# Fitting a helical minibinder to formaldehyde-activating enzyme

How does a helix grip a surface that mixes small side chains and exposed loop backbone with aromatic rings? Nonpolar patches reward close packing, but any polar group covered along the way gives up water and needs a new hydrogen-bond partner. This is the problem posed by a site on formaldehyde-activating enzyme from Actinomycetota. All structures and changes in binding described here are computed, not measured.

Target sequence: MGHLICGASNHRGRPESWHDTHMQIGEAFIGVGAEAAHVNTILGDRSGPVGAAWATGLATPSSGHAAFVAVLQPGVPVQPMTLFVNKAEIAHGDHGTLTWGPAQAGVAAGVADAVADGLIEATSVALQCLIAAVWVNPEASDADLVFVNNRKATHDAIANGRRNEPDLRTVLDARDDVFNPYYRAPSK

Starting binder sequence: SELEKEFEELKEKAEKLIEKGKKENKLDFEKFQELFKEMKEFLMKIFKKLDEDEDDEDAKKYEKKILDLFNEAKYAYKGLKIKELNEENQ

Computed backbone of the complex, before any changes:
Amino acid sequence: MGHLICGASNHRGRPESWHDTHMQIGEAFIGVGAEAAHVNTILGDRSGPVGAAWATGLATPSSGHAAFVAVLQPGVPVQPMTLFVNKAEIAHGDHGTLTWGPAQAGVAAGVADAVADGLIEATSVALQCLIAAVWVNPEASDADLVFVNNRKATHDAIANGRRNEPDLRTVLDARDDVFNPYYRAPSK
Amino acid sequence: SELEKEFEELKEKAEKLIEKGKKENKLDFEKFQELFKEMKEFLMKIFKKLDEDEDDEDAKKYEKKILDLFNEAKYAYKGLKIKELNEENQ
């Protein structure tokens, strides 16, 4: 497993415990109904492009969005440092409370779970940052279920990103049928 | 230290803006944007210092402090936004 790991610090004092240019992008969906969680994660080096996006996202609020540093408790930010980003524009006060309260709490707990489970190397957390993009349904109402679902979704998104899925062959095959909910490219 | 001086200036600005928002019960979006931009510049300075020396104790200290201050200002921002939305939804 460590055959490709260079020796002691060759990037300004940082050990190469993993490929230092690698960015992990994950996604997971947990639960059903209005409290279902949809979480995207991007994990990368604080000194690289993910770190730049992290700082920019933190500094750039818009009218329905307020990205912030995810905490386990006041004054206890989760490690790696995690930017919580709501995907849905906040529709009303309860939606904002559920998004910035239990969904954020779930994300912070899920990141901590991922570190505890070894999905994020504990020795690397100080050199990394994570962006978590979270969708909360405006119709959600059950705070505890929002918390639980987002906790598991965050953990699973990180796990999926670590596995580097989908593989390149799957990606190349998909180019023959490109679509999203708003558009589908013509068949060849 | 240089970081200490810069941080205390940002902290004073943040505290004044938070207090103003509480007193006026109003979200001053443009002033929060200006504050966050200045705080980002400080944070990027910290990231650069830690990239150059990951054991820089002063930079580690002020990284935690600036992130805490960011969140304090963000909580004020979010609280004012939720209140604004609640008043609109009556």

The 90-residue binder meets the target with its second and third helices. Each trial alters the running best, initially the starting design, and is compared with it. Substitutions always refer to the binder.

## 1. K40->F + I82->V

On helix 2, K40 lies against target A55, T56 and A59 and hydrogen-bonds to T56. On helix 3, I82 touches target G96 and W100. After K40->F + I82->V, the predicted affinity is lower, and the pair is dropped.

F40 keeps the same neighbours without the hydrogen bond, while V82 meets target G93 and W100. Either the lost bond or the smaller side chain at 82 could be responsible.

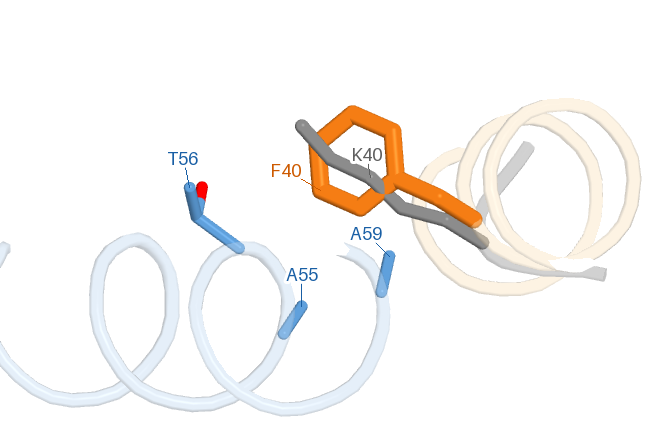
K40->F beside target A55, T56 and A59, with the old side chain gray, the new one orange and target residues blue. Each close-up shows one of several predicted models, with close polar atoms joined by dashes; the discussion ignores those that don't recur across predictions.

## 2. Y75->M

Y75, on helix 3, only grazes target F68, V71 and Q104. With Y75->M in place, the binder is predicted to underperform the running best, so tyrosine stays.

M75 finds no lasting partner. Binder N71 also loses its hydrogen bond and packing with target V69, and binder K74 its packing against A67. The ring may help position its neighbours.

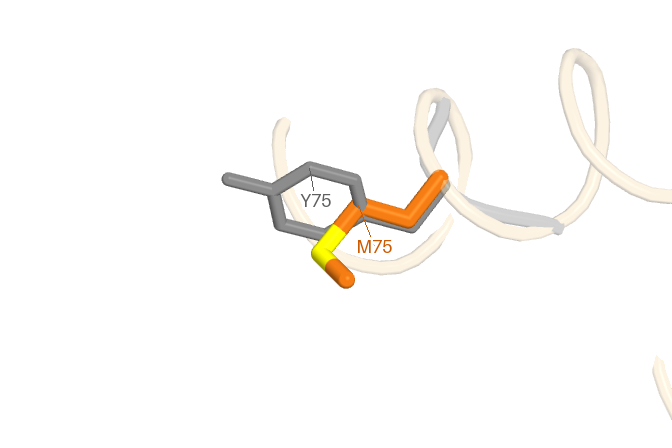
Y75->M, with the old binder laid onto the new pose and no target residue close enough to draw.

## 3. K81->Y

K81, on helix 3, rests against target W100. Provided K81->Y is present, the binder's hold on the target is expected to tighten. This variant becomes the running best.

Y81 retains W100, adds target G64 and I90, and hydrogen-bonds to the G64 backbone. Binder Y75 settles against target F68, while binder Y77 trades a bond to the S62 backbone for contact with P61. Tyrosine probably suits this spot by offering a ring to the nonpolar residues and a hydroxyl to the loop.

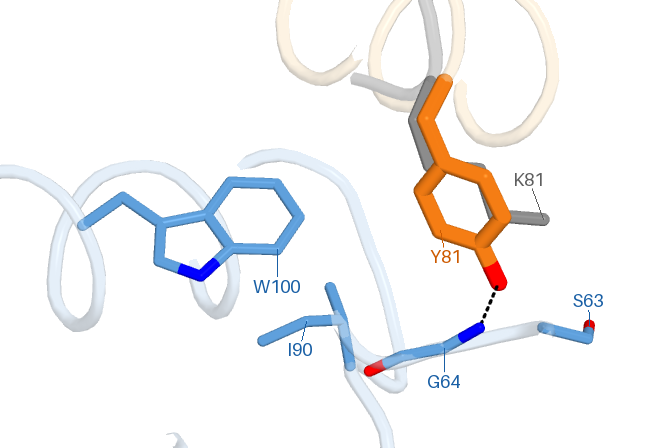
K81->Y with target S63, G64, I90 and W100.

## 4. N86->D

N86, near the end of helix 3, just brushes target G93. If the binder undergoes N86->D, its complex is predicted to form about as readily. The substitution is not kept.

D86 also only skims G93, so the added charge seems to have little to act on.

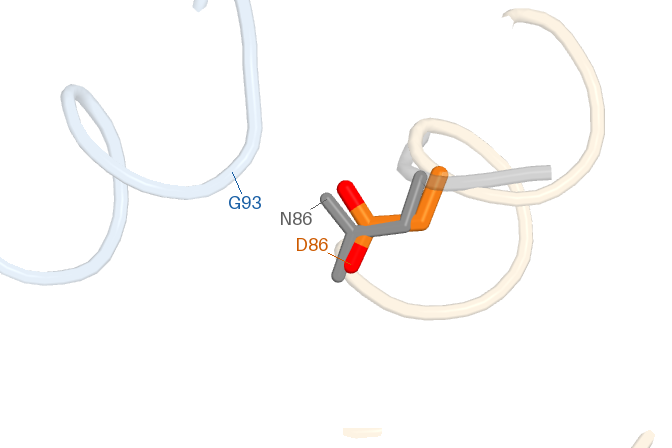
N86->D near target G93.

## 5. N71->L

N71, on helix 3, touches target F68 and V69 and hydrogen-bonds to the V69 backbone. In the N71->L variant, the modelled hold on the target is far weaker, and asparagine remains.

L71 contacts target V71 instead. Elsewhere, binder K64 loses its bond to target G75, binder L67 leaves M81, and binder K78 leaves A66. Leucine is similar in size but its side chain cannot hydrogen-bond, which suggests that the amide helps align the helix.

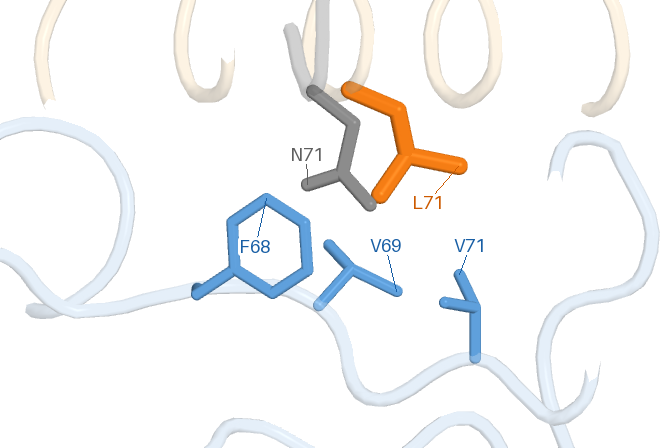
N71->L with target F68, V69 and V71.

## 6. L50->I + K74->Q

L50, on helix 2, leans on target R46. K74, on helix 3, bonds to the backbone of target L58 and A67 and lies against both and F68. After L50->I + K74->Q, the computed affinity is much lower. Neither is kept.

I50 merely grazes target R46 and L127. Q74 preserves the hydrogen bonds but packs only with F68. Binder D51 gains a bond to target S47, while binder K64, L67 and N71 lose contacts. Poorer packing at either position, or the lost positive charge, may explain the drop.

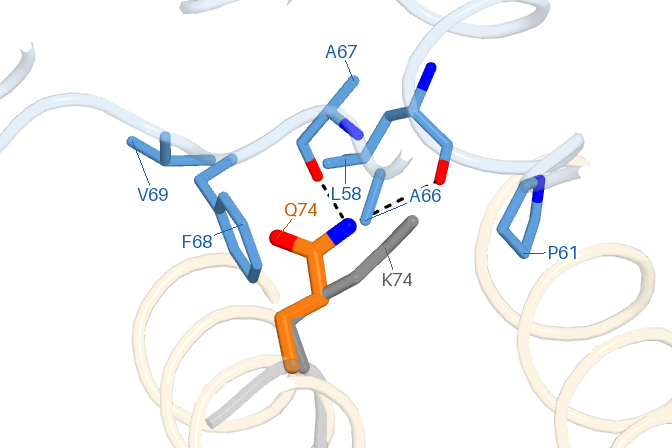
K74->Q among target L58, P61, A66, A67, F68 and V69.

## 7. L50->Y + L85->M

L50 contacts target R46, and L85, on helix 3, sits against target I90 and H92. With L50->Y + L85->M in place, the binder is predicted to fall far short of the running best. Both leucines stay.

M85 adds target A91, but Y50 hardly meets R46, and binder L67, Y75 and Y77 lose packing with target M81, F68 and P61, respectively. Either substitution might disturb how the binder sits.

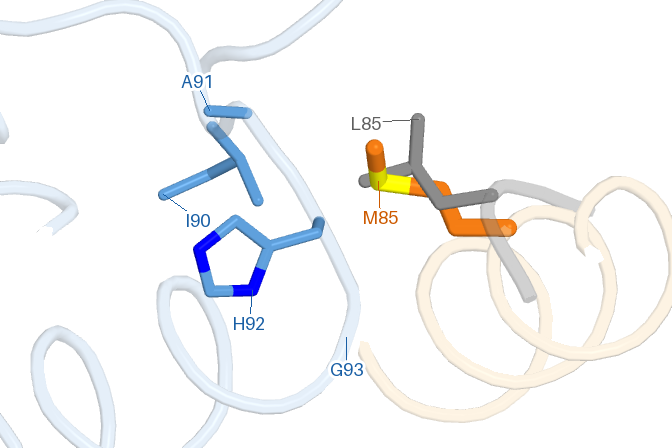
L85->M with target I90, A91, H92 and G93.

## 8. F29->I

F29, on helix 2, covers target loop residues P61 and S62. With F29->I present, the binder's grip is expected to hold about steady, and the running best is unchanged.

I29 makes no persistent contact, and binder E63 loses its salt bridge to target R46. Neither interaction appears to contribute much here.

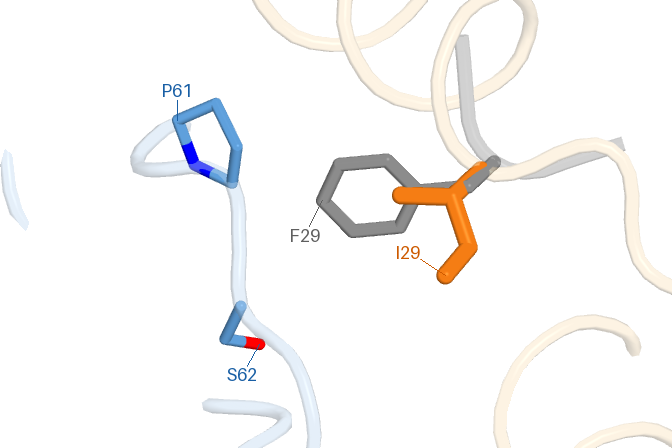
F29->I near target P61 and S62.

## 9. K78->L + Y81->L

K78, on helix 3, spans target A66, F68 and W100. Y81 touches target G64, I90 and W100 and bonds to the G64 backbone. If the binder undergoes K78->L + Y81->L, its complex is predicted to form far less readily. The pair is discarded.

L78 retains only W100, L81 just brushes G64 and W100, and binder I82 loses target G96. The leucines probably lack the reach and polarity to link W100 with the loop, although their separate effects are unknown.

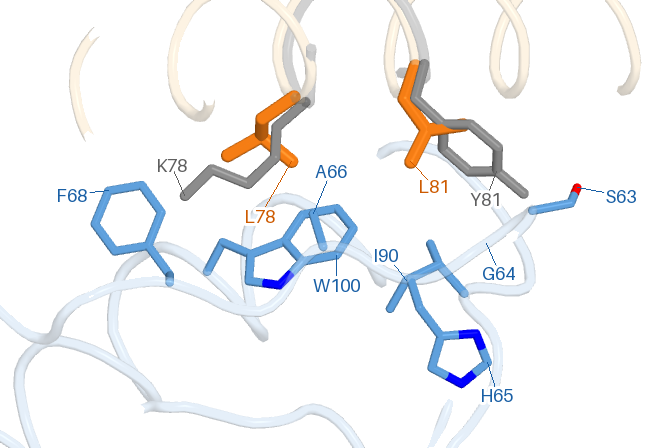
K78->L + Y81->L with target residues including G64, A66, F68, I90 and W100.

## 10. F29->Y

The F29 ring lies over target P61 and S62. In the F29->Y variant, the modelled hold is essentially unchanged, so phenylalanine stays.

Y29 touches P61 and bonds to its backbone, and binder L67 gains target V69. The new hydrogen bond may only repay the cost of displacing water.

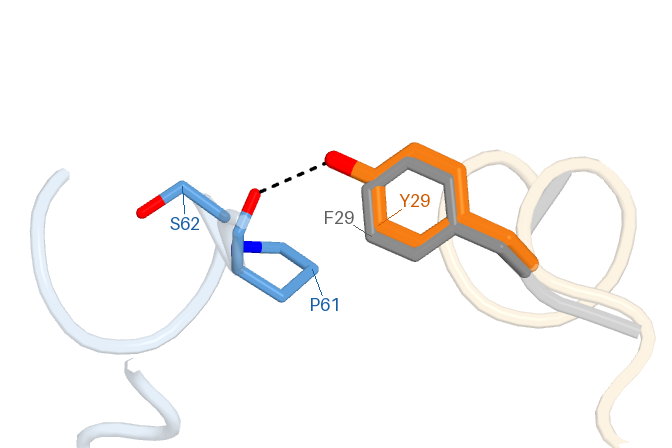
F29->Y beside target P61 and S62.

## 11. L50->A

L50 rests against target R46. After L50->A, the predicted affinity is lower, and leucine is retained.

A50 scarcely reaches R46. This isolated change suggests that leucine provides useful packing, perhaps along the arginine's hydrocarbon stem. Position 50 may therefore have contributed to the losses in trials 6 and 7, where the same contact fades.

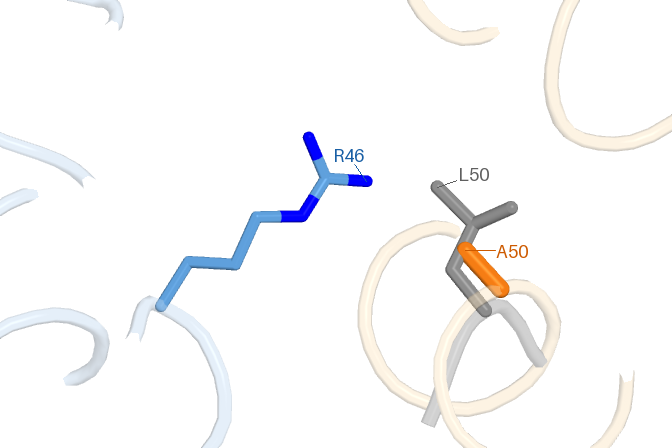
L50->A next to target R46.

## 12. F47->W

F47, on helix 2, sits among target R46, W54 and M81. With F47->W in place, the binder is predicted to outperform the running best, and replaces it.

W47 keeps those partners and extends to target G51, A55 and C129. Binder D51 exchanges contact with target S47 for a salt bridge to R46, while binder L43 and M44 release A55. The larger indole likely fills this mostly nonpolar patch more completely.

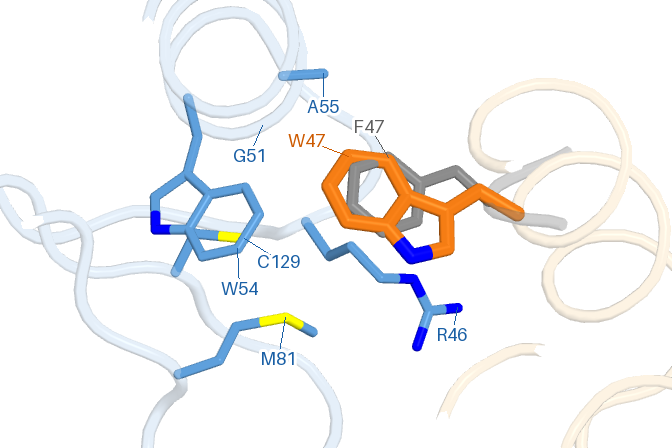
F47->W among target R46, G51, W54, A55, M81 and C129.

## 13. K78->Q + N86->D

K78 lies along target A66, F68 and W100, while N86 skims target G93. Provided K78->Q + N86->D is present, the hold is expected to tighten. Both substitutions are carried forward.

Q78 stays against W100 and bonds to the A66 backbone, and D86 bonds to the G93 backbone. Binder L67 and N71 gain packing with target M81 and F68, respectively. The neutral result of trial 4 hints that Q78 matters, but D86 makes a bond here that it lacked there, so the credit stays with the pair.

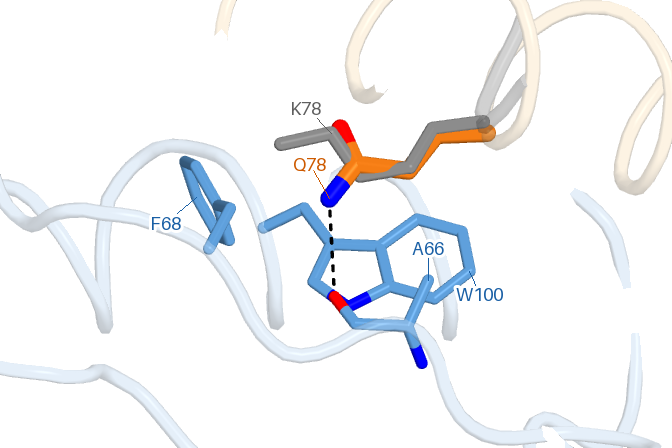
K78->Q with target A66, F68 and W100.

## 14. W47->I

W47 contacts target R46, G51, W54, A55, M81 and C129. If the binder undergoes W47->I, its complex is predicted to form less readily. Tryptophan stays.

I47 reaches only R46, whose salt bridge passes from binder D51 to E63, and binder L67 loses target M81. Isoleucine is hydrophobic too, so the likely shortfall is in size and shape.

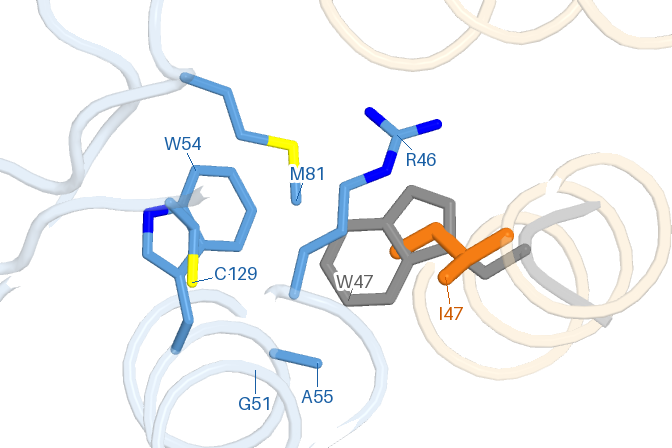
W47->I among target R46, G51, W54, A55, M81 and C129.

## 15. K64->R

K64, on helix 3, hydrogen-bonds to the backbone of target G75. In the K64->R variant, the computed hold is about the same, and lysine is kept.

R64 has no consistent partner on the target, suggesting that this bond is dispensable.

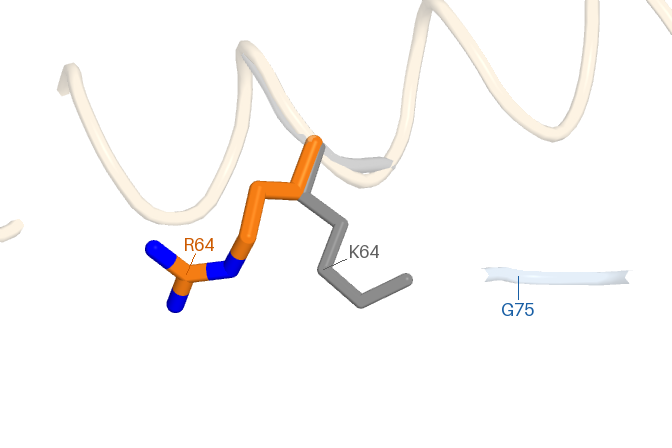
K64->R near target G75.

## 16. F36->Y + Y75->I

F36, on helix 2, lies against target A59 and P61, and Y75 against target F68. After F36->Y + Y75->I, the predicted affinity is much lower. Neither is adopted.

Y36 keeps the same partners, but I75 loses hold of F68, and binder Q78 no longer bonds to target A66. Trial 2 makes the loss of Y75 a plausible cause, though a cost from the new hydroxyl at 36 cannot be excluded.

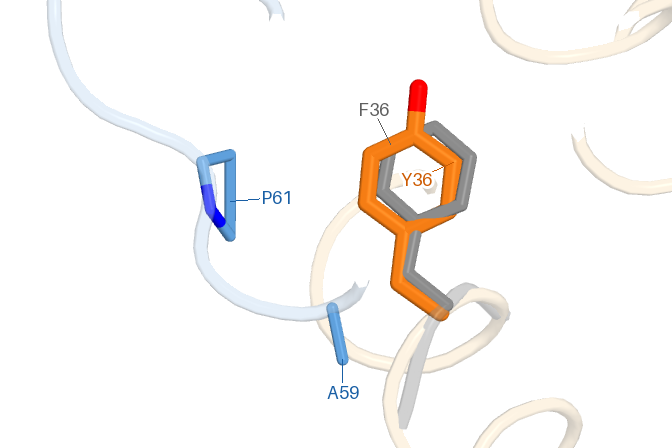
F36->Y beside target A59 and P61.

## 17. K74->H

K74 runs alongside target L58, A67 and F68, bonding to the L58 and A67 backbone. With K74->H in place, the binder is predicted to underperform the running best by a wide margin, so lysine remains.

H74 preserves these contacts and adds target P61. Binder Y81 gains target S63, binder L67 loses M81, and binder Q78 touches A66 without bonding to it. The contacts alone do not explain so large a drop. Lysine's flexible, charged tip may suit backbone carbonyls better than a mostly neutral ring does.

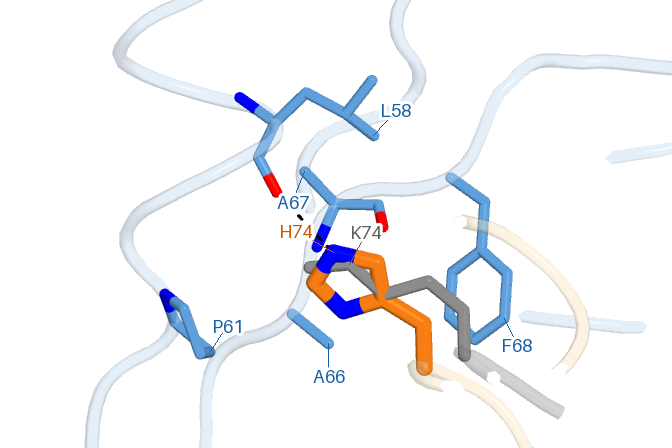
K74->H among target L58, P61, A66, A67 and F68.

## The resulting design and what the target wants

The overall best is the design from trial 13, carrying F47->W + K78->Q + K81->Y + N86->D. It is predicted to bind far better than the start, and its interface is modelled with confidence.

Final binder sequence: SELEKEFEELKEKAEKLIEKGKKENKLDFEKFQELFKEMKEFLMKIWKKLDEDEDDEDAKKYEKKILDLFNEAKYAYQGLYIKELDEENQ

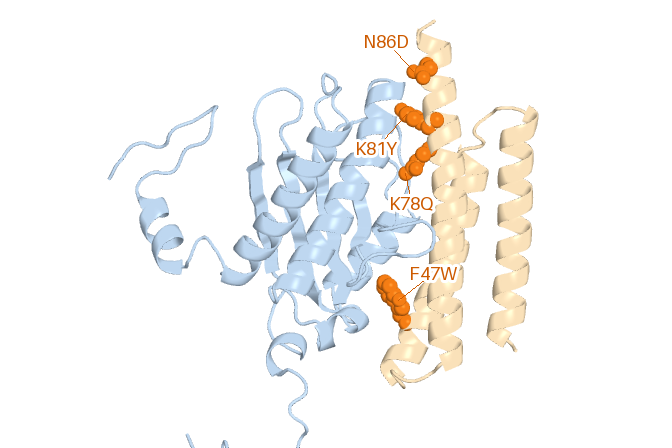
The final complex, with the target pale blue, the binder pale orange and side chains that differ from the start as orange spheres.

On binder helix 2, the predictions favor a large aromatic at 47, with tryptophan covering the patch around target W54 and M81, and leucine at 50 against target R46.

On helix 3, they favor side chains that combine packing with hydrogen bonds to the target's backbone: binder N71 to V69, binder K74 to L58 and A67, and binder Y81 to G64. Binder Q78 and D86, which bond to target A66 and G93, are favored as a pair, and tyrosine is preferred at 75 beside target F68. Binder positions 29 and 64 tolerate the substitutions tried.

The predictions disfavor shrinking binder residues 47 or 50, removing the ring at 75, and replacing lysine at 74 with histidine. Every trial that swaps a hydrogen-bonding side chain for a purely nonpolar one also lowers predicted binding, though most involve a second substitution. The favored binder brings nonpolar bulk where it fits and keeps polar tips where the target exposes its backbone.